The target is the Activator of Hsp90 ATPase homologue 1/2-like C-terminal domain-containing protein from Acidimicrobiia.

Target sequence: MHDDQNGEVTESNGRRVLRFVRRFPAAPTEVWSAITEPERMARWAYPGTIELRVGGAVRFDYGEQGEGNGVVLACVEHSLLEYEWGEGSDQWHIRYELVDDGEGGTVLTFDHFLPDPSNAEFAAGWHWHLERLGEIVVGRETADVQSDDRFLALMEMYSSR

Starting nanobody (VHH), numbered sequentially along the chain: EVQLAESGGGLVEPGGSLRLSCAASGRDIRVYDMGWGRQAPGKQRELVATIDYRGTADYVDSVKGRFTISRDNAKNTVYLQMNSLKPEDTAVYYCNARELQYTRPRITSWGQGTQVTVSS

In silico complex, binder last:
Amino acid sequence: MHDDQNGEVTESNGRRVLRFVRRFPAAPTEVWSAITEPERMARWAYPGTIELRVGGAVRFDYGEQGEGNGVVLACVEHSLLEYEWGEGSDQWHIRYELVDDGEGGTVLTFDHFLPDPSNAEFAAGWHWHLERLGEIVVGRETADVQSDDRFLALMEMYSSR
Amino acid sequence: EVQLAESGGGLVEPGGSLRLSCAASGRDIRVYDMGWGRQAPGKQRELVATIDYRGTADYVDSVKGRFTISRDNAKNTVYLQMNSLKPEDTAVYYCNARELQYTRPRITSWGQGTQVTVSS
């Protein structure tokens, strides 16, 4: 059975992309805050900072493993955030598009362009992270249940497609 | 963070065998692709065997047919069975873990290493 929360590989402007479409019962300003403020980002994704302007610096903190460094490619407050980080074959490129649903909520389109959009690991990883984003934007605690079991279940789902 | 502790190294004659073990702690290796690398004196470290989270193994040509990597997720341990050892296999062997979850594209964990010497 098709699940609207699942990622799908499709095309965007002639490029292959792993795309998730998610609806949140929170305004675009709330979702924007969750994907841009360092303290909030750290709760659902990875510690880091983003200078919110085209050409702004992106920095992810990997602790003893170093940093992920990158640049903002597009930024329209409360609407569009696109950036890349990393280098060479380990370069990452993602895009968030937020649209007001007219009912106090937001439709998020999340695109992953690099690395390889068809890789099940990235699909499972983003699915898992976006579930946590959904909790954050409605004011719920992300449980200490960052369960390896949930991630492995998602891996099984995406690998069997 | 996963911590990796290797054991089983030692001195062995050419043609002999050794079995290396890598005990992981801090995280469950079910969410990792695992591997063994080695570093000979004056050389860069190289991966020689990998085993993904599903148990699929891959090897560099120089060890194919002689080395076997395996994983025991219940014991949180990875093994490298090394048979038909040659002097050129002499190196420090390191356990390697690459987390499956996407958020750390540059994160690779390595153990402290265990010395393997073939007829020193």

All structures and binding outcomes here are computed predictions, not measurements.

If Y53W, Y102V and I107R are introduced into the starting binder, binding is predicted to improve. In CDR2, the larger Trp53 keeps tyrosine's contact with target Met155 and also reaches Glu156. In CDR3, Val102 keeps target Phe122 and trades His129 for Glu121, while Arg107 only grazes target Gln65, where isoleucine lay against both Gln65 and Tyr62. No single mutation can be credited, and all three enter the template, the best design so far.

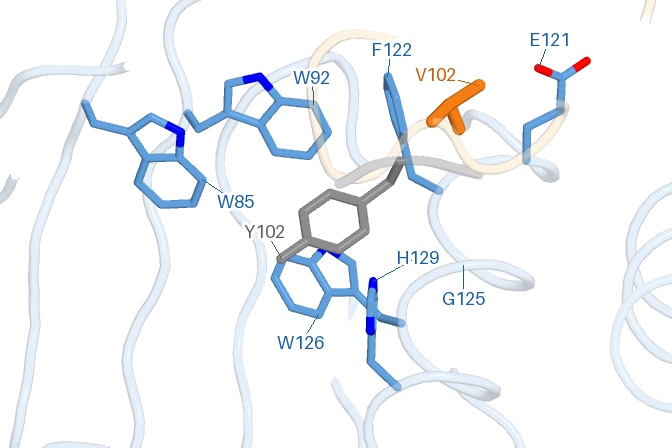
Y102V near target Glu121, Phe122 and His129, with the old side chain gray, the new one orange and target residues blue. Only one of the repeated predictions is pictured each time, with dashes for its possible hydrogen bonds; a bond that most other predictions lack is treated as absent in the text.

Per the model, E99D with R106S probably boosts affinity greatly. Binder position 99 has no lasting target contact either way. Arg106 only brushes target Gln65, whereas Ser106 sits against target Tyr62 and makes a backbone hydrogen bond to Asp90. Binder Arg98 gains a salt bridge to target Glu121, although Val102 leaves target Glu121 and Phe122, suggesting that CDR3 reseats. Both mutations join the template.

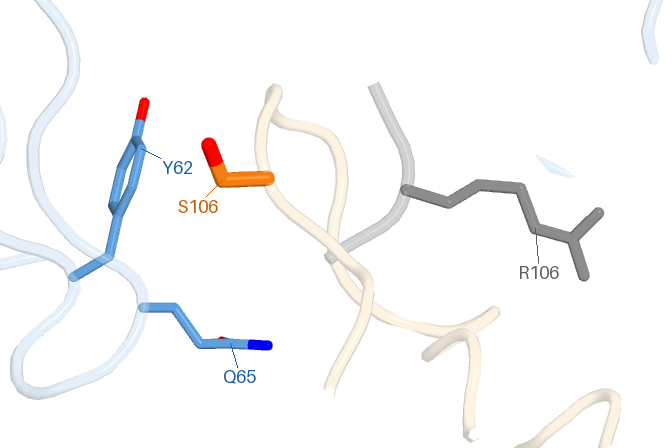
R106S beside target Tyr62 and Gln65, with the old binder laid onto the new pose.

V102Y with R104P seems to diminish predicted affinity. Binder Tyr102 reaches target Tyr46, and Pro104 meets target Tyr46, Trp85, Trp92 and Trp126. These contacts may not repay the loss of Arg104's contact with target Tyr62 and its hydrogen bond to Gln65, which proline cannot donate. The template is unchanged.

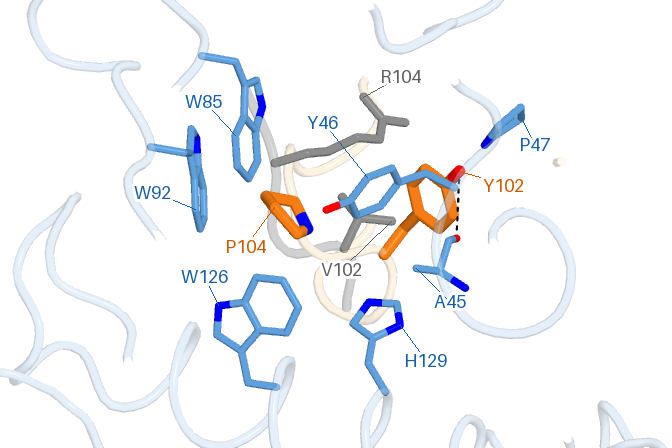
R104P and V102Y among target Tyr46, Trp85, Trp92 and Trp126.

With R104K and S106D on the binder, computed affinity decreases sharply relative to the template. Lys104 keeps the charge but only skims target Tyr46 and His129, perhaps because it lacks arginine's flat guanidinium group, which suits aromatic rings. Asp106 loses target Tyr62 and Asp90, and the latter might repel it. Neither mutation is kept.

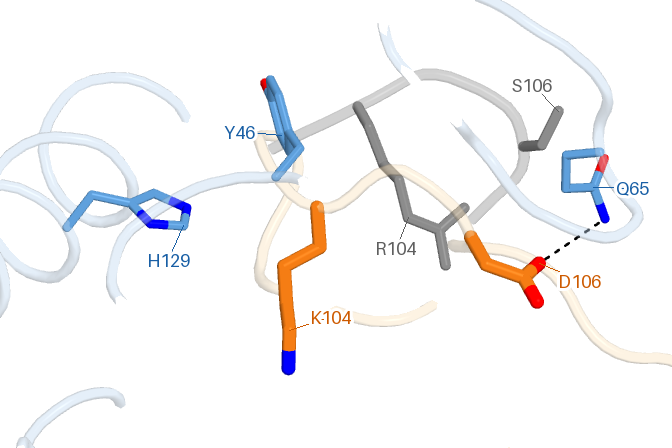
R104K and S106D near target Tyr46, Gln65 and His129, with the old binder laid onto the new pose.

The predicted outcome for R54Q with R98K, compared with the template, is a loss. The salt bridges from binder Arg54 to target Glu156 and from binder Arg98 to target Glu121 disappear, neither replacement finds a stable partner, and the binder shifts. Losing this charge pairing plausibly contributes, and both arginines stay.

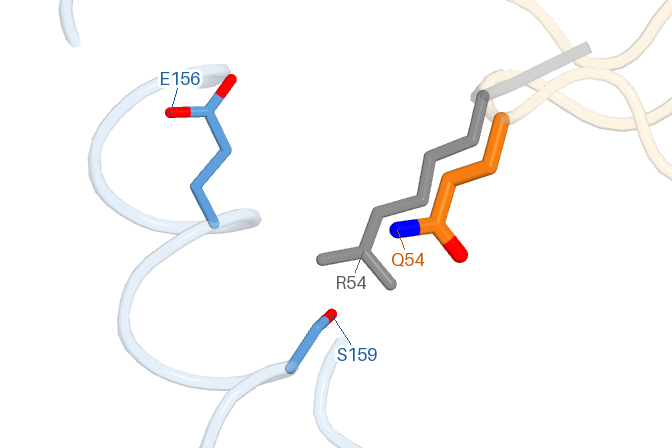
R54Q beside target Glu156 and Ser159.

For the L100G variant, modelled binding shows a large loss relative to the template. Leu100 in CDR3 rests against target Glu121 and Phe151, which glycine hardly reaches. Removing the side chain probably leaves a gap against these helical residues and may loosen the loop, so leucine stays.

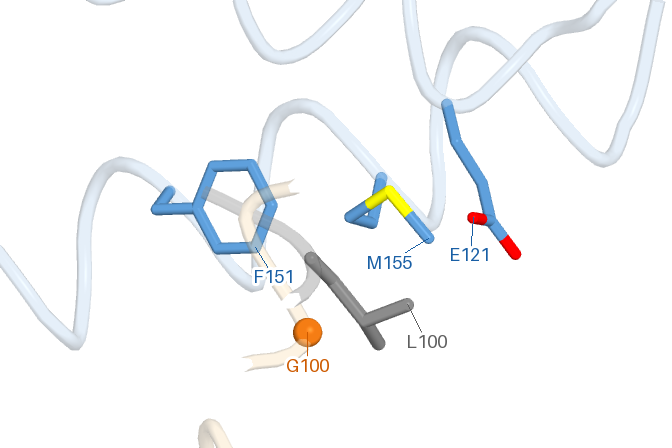
L100G beside target Glu121, Phe151 and Met155.

If R104L and P105M are introduced, binding is expected to weaken. Binder Leu104 settles among target Tyr46, Phe60, Trp85 and Trp126 and makes backbone hydrogen bonds to Tyr62 and Trp85, but arginine's bond to target Gln65 is gone. Met105 touches target Tyr62 instead of proline's seat on Trp85, Gly86 and Trp92. Binder Gln101 and Thr103 also lose backbone hydrogen bonds, suggesting a disturbed loop. The template stands.

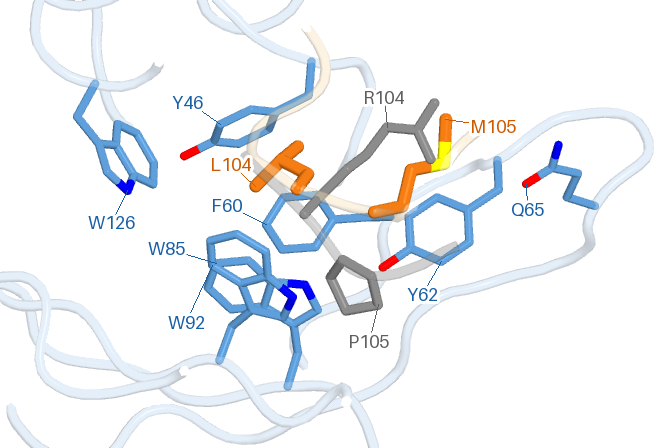
R104L and P105M among target Tyr46, Phe60, Tyr62, Trp85 and Trp92.

Per the model, D28N with R104F probably lowers affinity a great deal. In CDR1, Asn28 removes a negative charge close to target Asp148, which in principle is helpful. Binder Phe104 enters the target's aromatic cluster of Tyr46, Phe60, Trp85, Trp92 and Trp126, but gives up Tyr62 and Gln65. Hydrophobic contact again appears a poor substitute for arginine, although the mutations are not separated. Both are dropped.

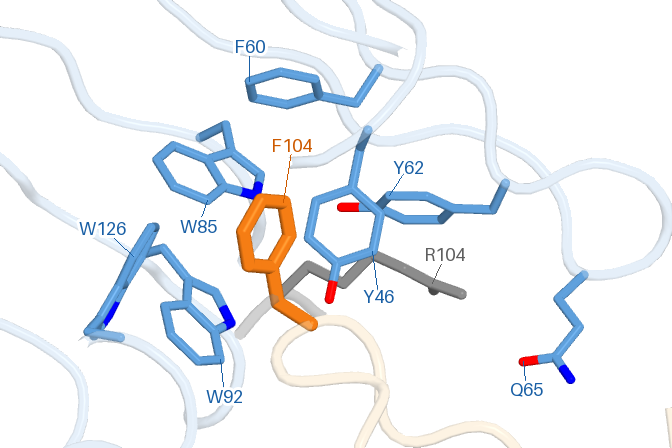
R104F among target Tyr46, Phe60, Tyr62, Gln65 and Trp126.

R107L seems to diminish modelled affinity. In the template, binder Arg107 now forms a salt bridge with target Glu121. Leucine lies against target Tyr62 and Gln65 instead, and binder Ser106 loses its own contact with that tyrosine. The charge pair is probably worth more than the new packing, and Arg107 stays.

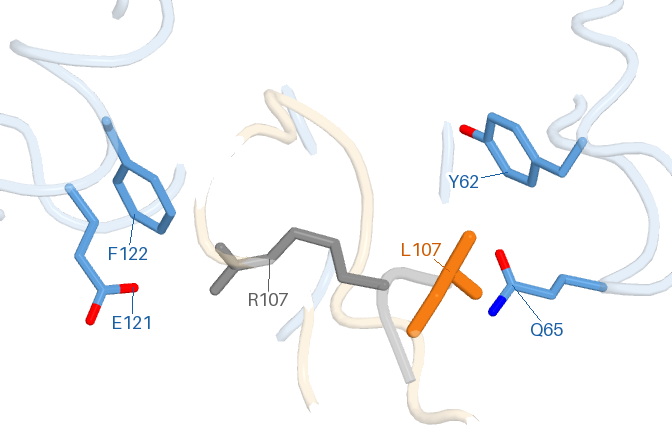
R107L with target Tyr62, Gln65, Glu121 and Phe122.

With L100Y and S106L on the binder, predicted affinity falls far below the template's. The model cannot place this variant reliably, so there are no new contacts to explain the result. Bulkier side chains might not fit where Leu100 meets target Glu121 and Phe151, or where Ser106 meets target Tyr62. Neither is adopted.

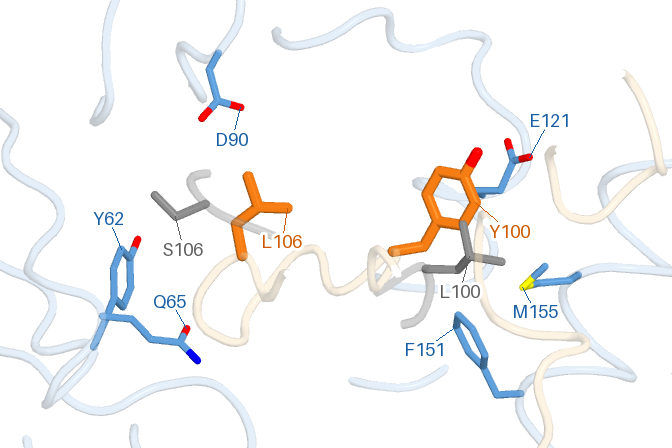
L100Y and S106L with target Tyr62, Asp90, Glu121 and Phe151.

The computed outcome for T103P, set against the template, is a gain. Binder Pro103 keeps threonine's contacts with target Trp92, Gly125, Trp126 and His129 while giving up hydrogen bonds to Tyr46 and His129. A backbone hydrogen bond to target Gln65 passes from binder Thr108 to Arg107. The contacts alone do not explain the gain, but proline may hold the loop in a shape that fits. T103P joins the template.

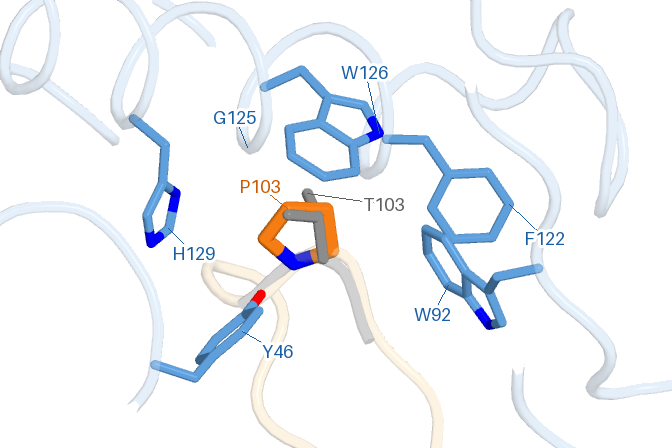
T103P against target Trp92, Gly125, Trp126 and His129.

For the variant with L100A and S106Y, the predicted result is a large loss of binding relative to the new template. No trustworthy complex emerges, so the cause is uncertain. Alanine may underfill leucine's place by target Glu121 and Phe151, or tyrosine may crowd serine's place by target Tyr62. Both mutations are discarded.

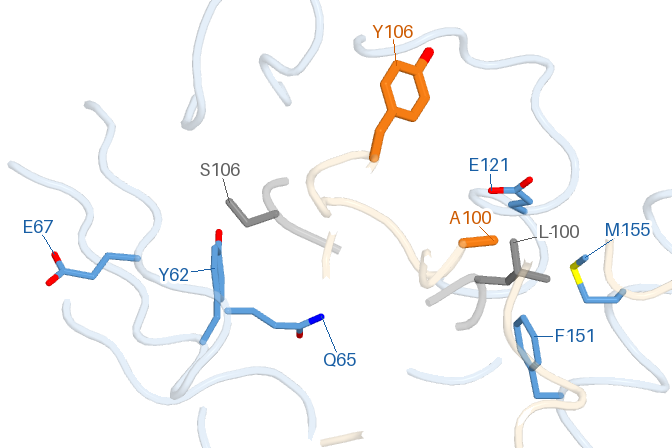
S106Y and L100A near target Tyr62, Gln65, Glu121 and Phe151, with the variant laid onto the earlier design's pose.

If R104V is introduced, binding is predicted to weaken severely. Valine retains target Tyr62 but loses Tyr46 and the hydrogen bond to Gln65, and binder Leu100, Pro103 and Ser106 also lose contacts. This variant isolates position 104 and suggests that arginine's reach and polar tip help seat the surrounding loop. Arg104 stays.

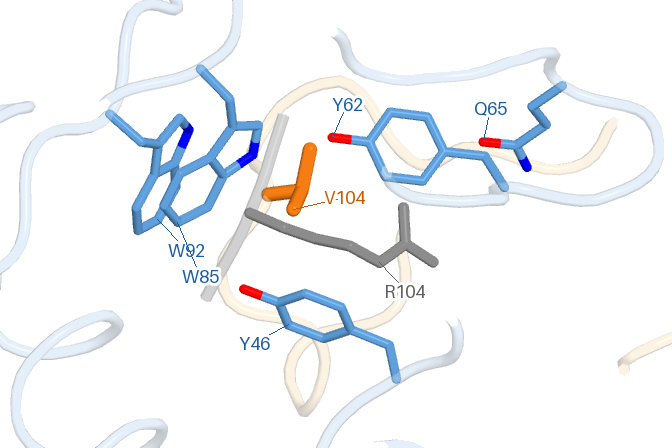
R104V beside target Tyr46, Tyr62 and Gln65.

Per the model, R98Y probably leaves affinity about the same. Tyrosine replaces the salt bridge to target Glu121 with a glancing touch, and binder Arg27 loses its bridge to target Asp148. New contacts may compensate, as binder Ser106 makes a backbone hydrogen bond to target Gln65 and binder Arg107 meets target Phe122. The template keeps Arg98.

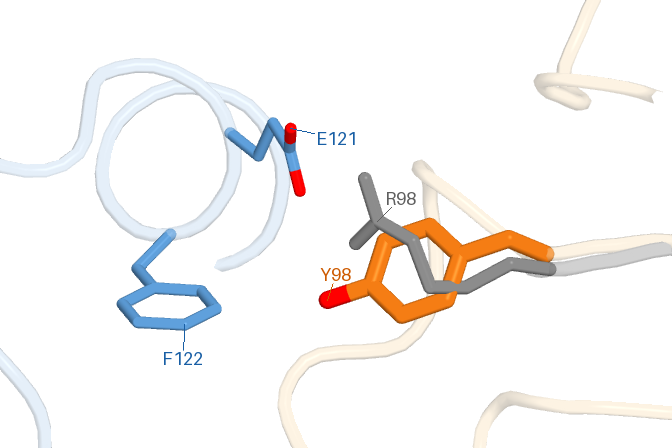
R98Y beside target Glu121 and Phe122.

V31Y, L100I and Q101R together seem to diminish predicted affinity greatly. Binder Ile100 keeps leucine's partners. Tyr31 leaves target Phe151 for Gln146 and a hydrogen bond to the Asp148 backbone, while Arg101 leaves target Trp128 and bonds to the Val145 backbone. Binder Arg27 and Arg30 lose target Asp148 and Leu152 respectively, so the larger side chains may displace CDR1. None is kept.

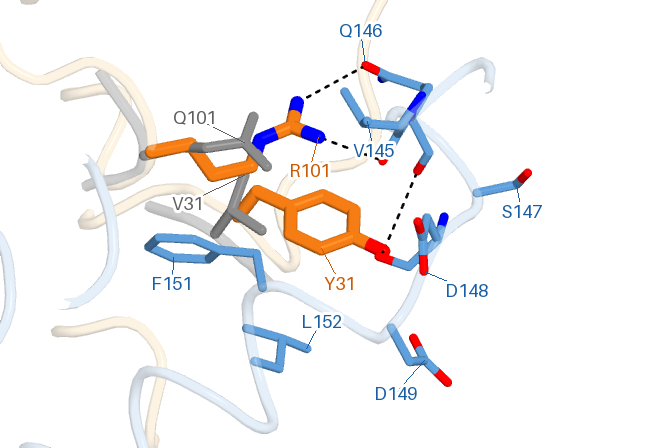
V31Y and Q101R near target Val145, Gln146, Asp148, Phe151 and Leu152.

The best design carries Y53W, E99D, Y102V, T103P, R106S and I107R. It is predicted to bind far better than the starting nanobody, and its interface is modelled with confidence.

Final sequence: EVQLAESGGGLVEPGGSLRLSCAASGRDIRVYDMGWGRQAPGKQRELVATIDWRGTADYVDSVKGRFTISRDNAKNTVYLQMNSLKPEDTAVYYCNARDLQVPRPSRTSWGQGTQVTVSS

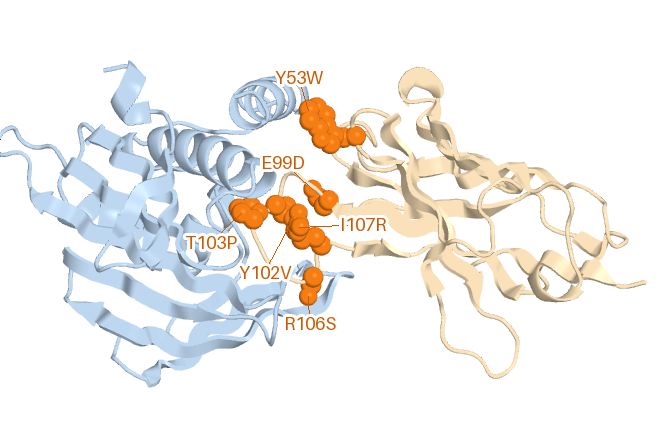
The final complex, with the target pale blue, the binder pale orange and side chains that differ from the start as orange spheres.

The predictions favor a binder whose CDR3 carries the interface. The clearest needs are leucine at 100, against target Glu121 and Phe151, and arginine at 104, against target Tyr46 and Tyr62 with a hydrogen bond to Gln65. Single mutations also support proline at 103, by target Trp92 and Trp126, and arginine at 107, paired with target Glu121. Proline at 105, a small serine at 106, valine at 31 and tryptophan at 53 are favored only through combined mutations. Binder Arg27 and Arg30 complement target Asp148 and Asp149, while binder position 98 tolerates tyrosine.

The predictions disfavor stripping the side chain from 100, putting leucine at 107, and replacing Arg104, even with hydrophobic residues that reach more of the target's aromatic cluster. Variants with bulky or acidic replacements for Ser106, or larger residues at 31 and 101, also fare poorly, although those mutations are never tested alone.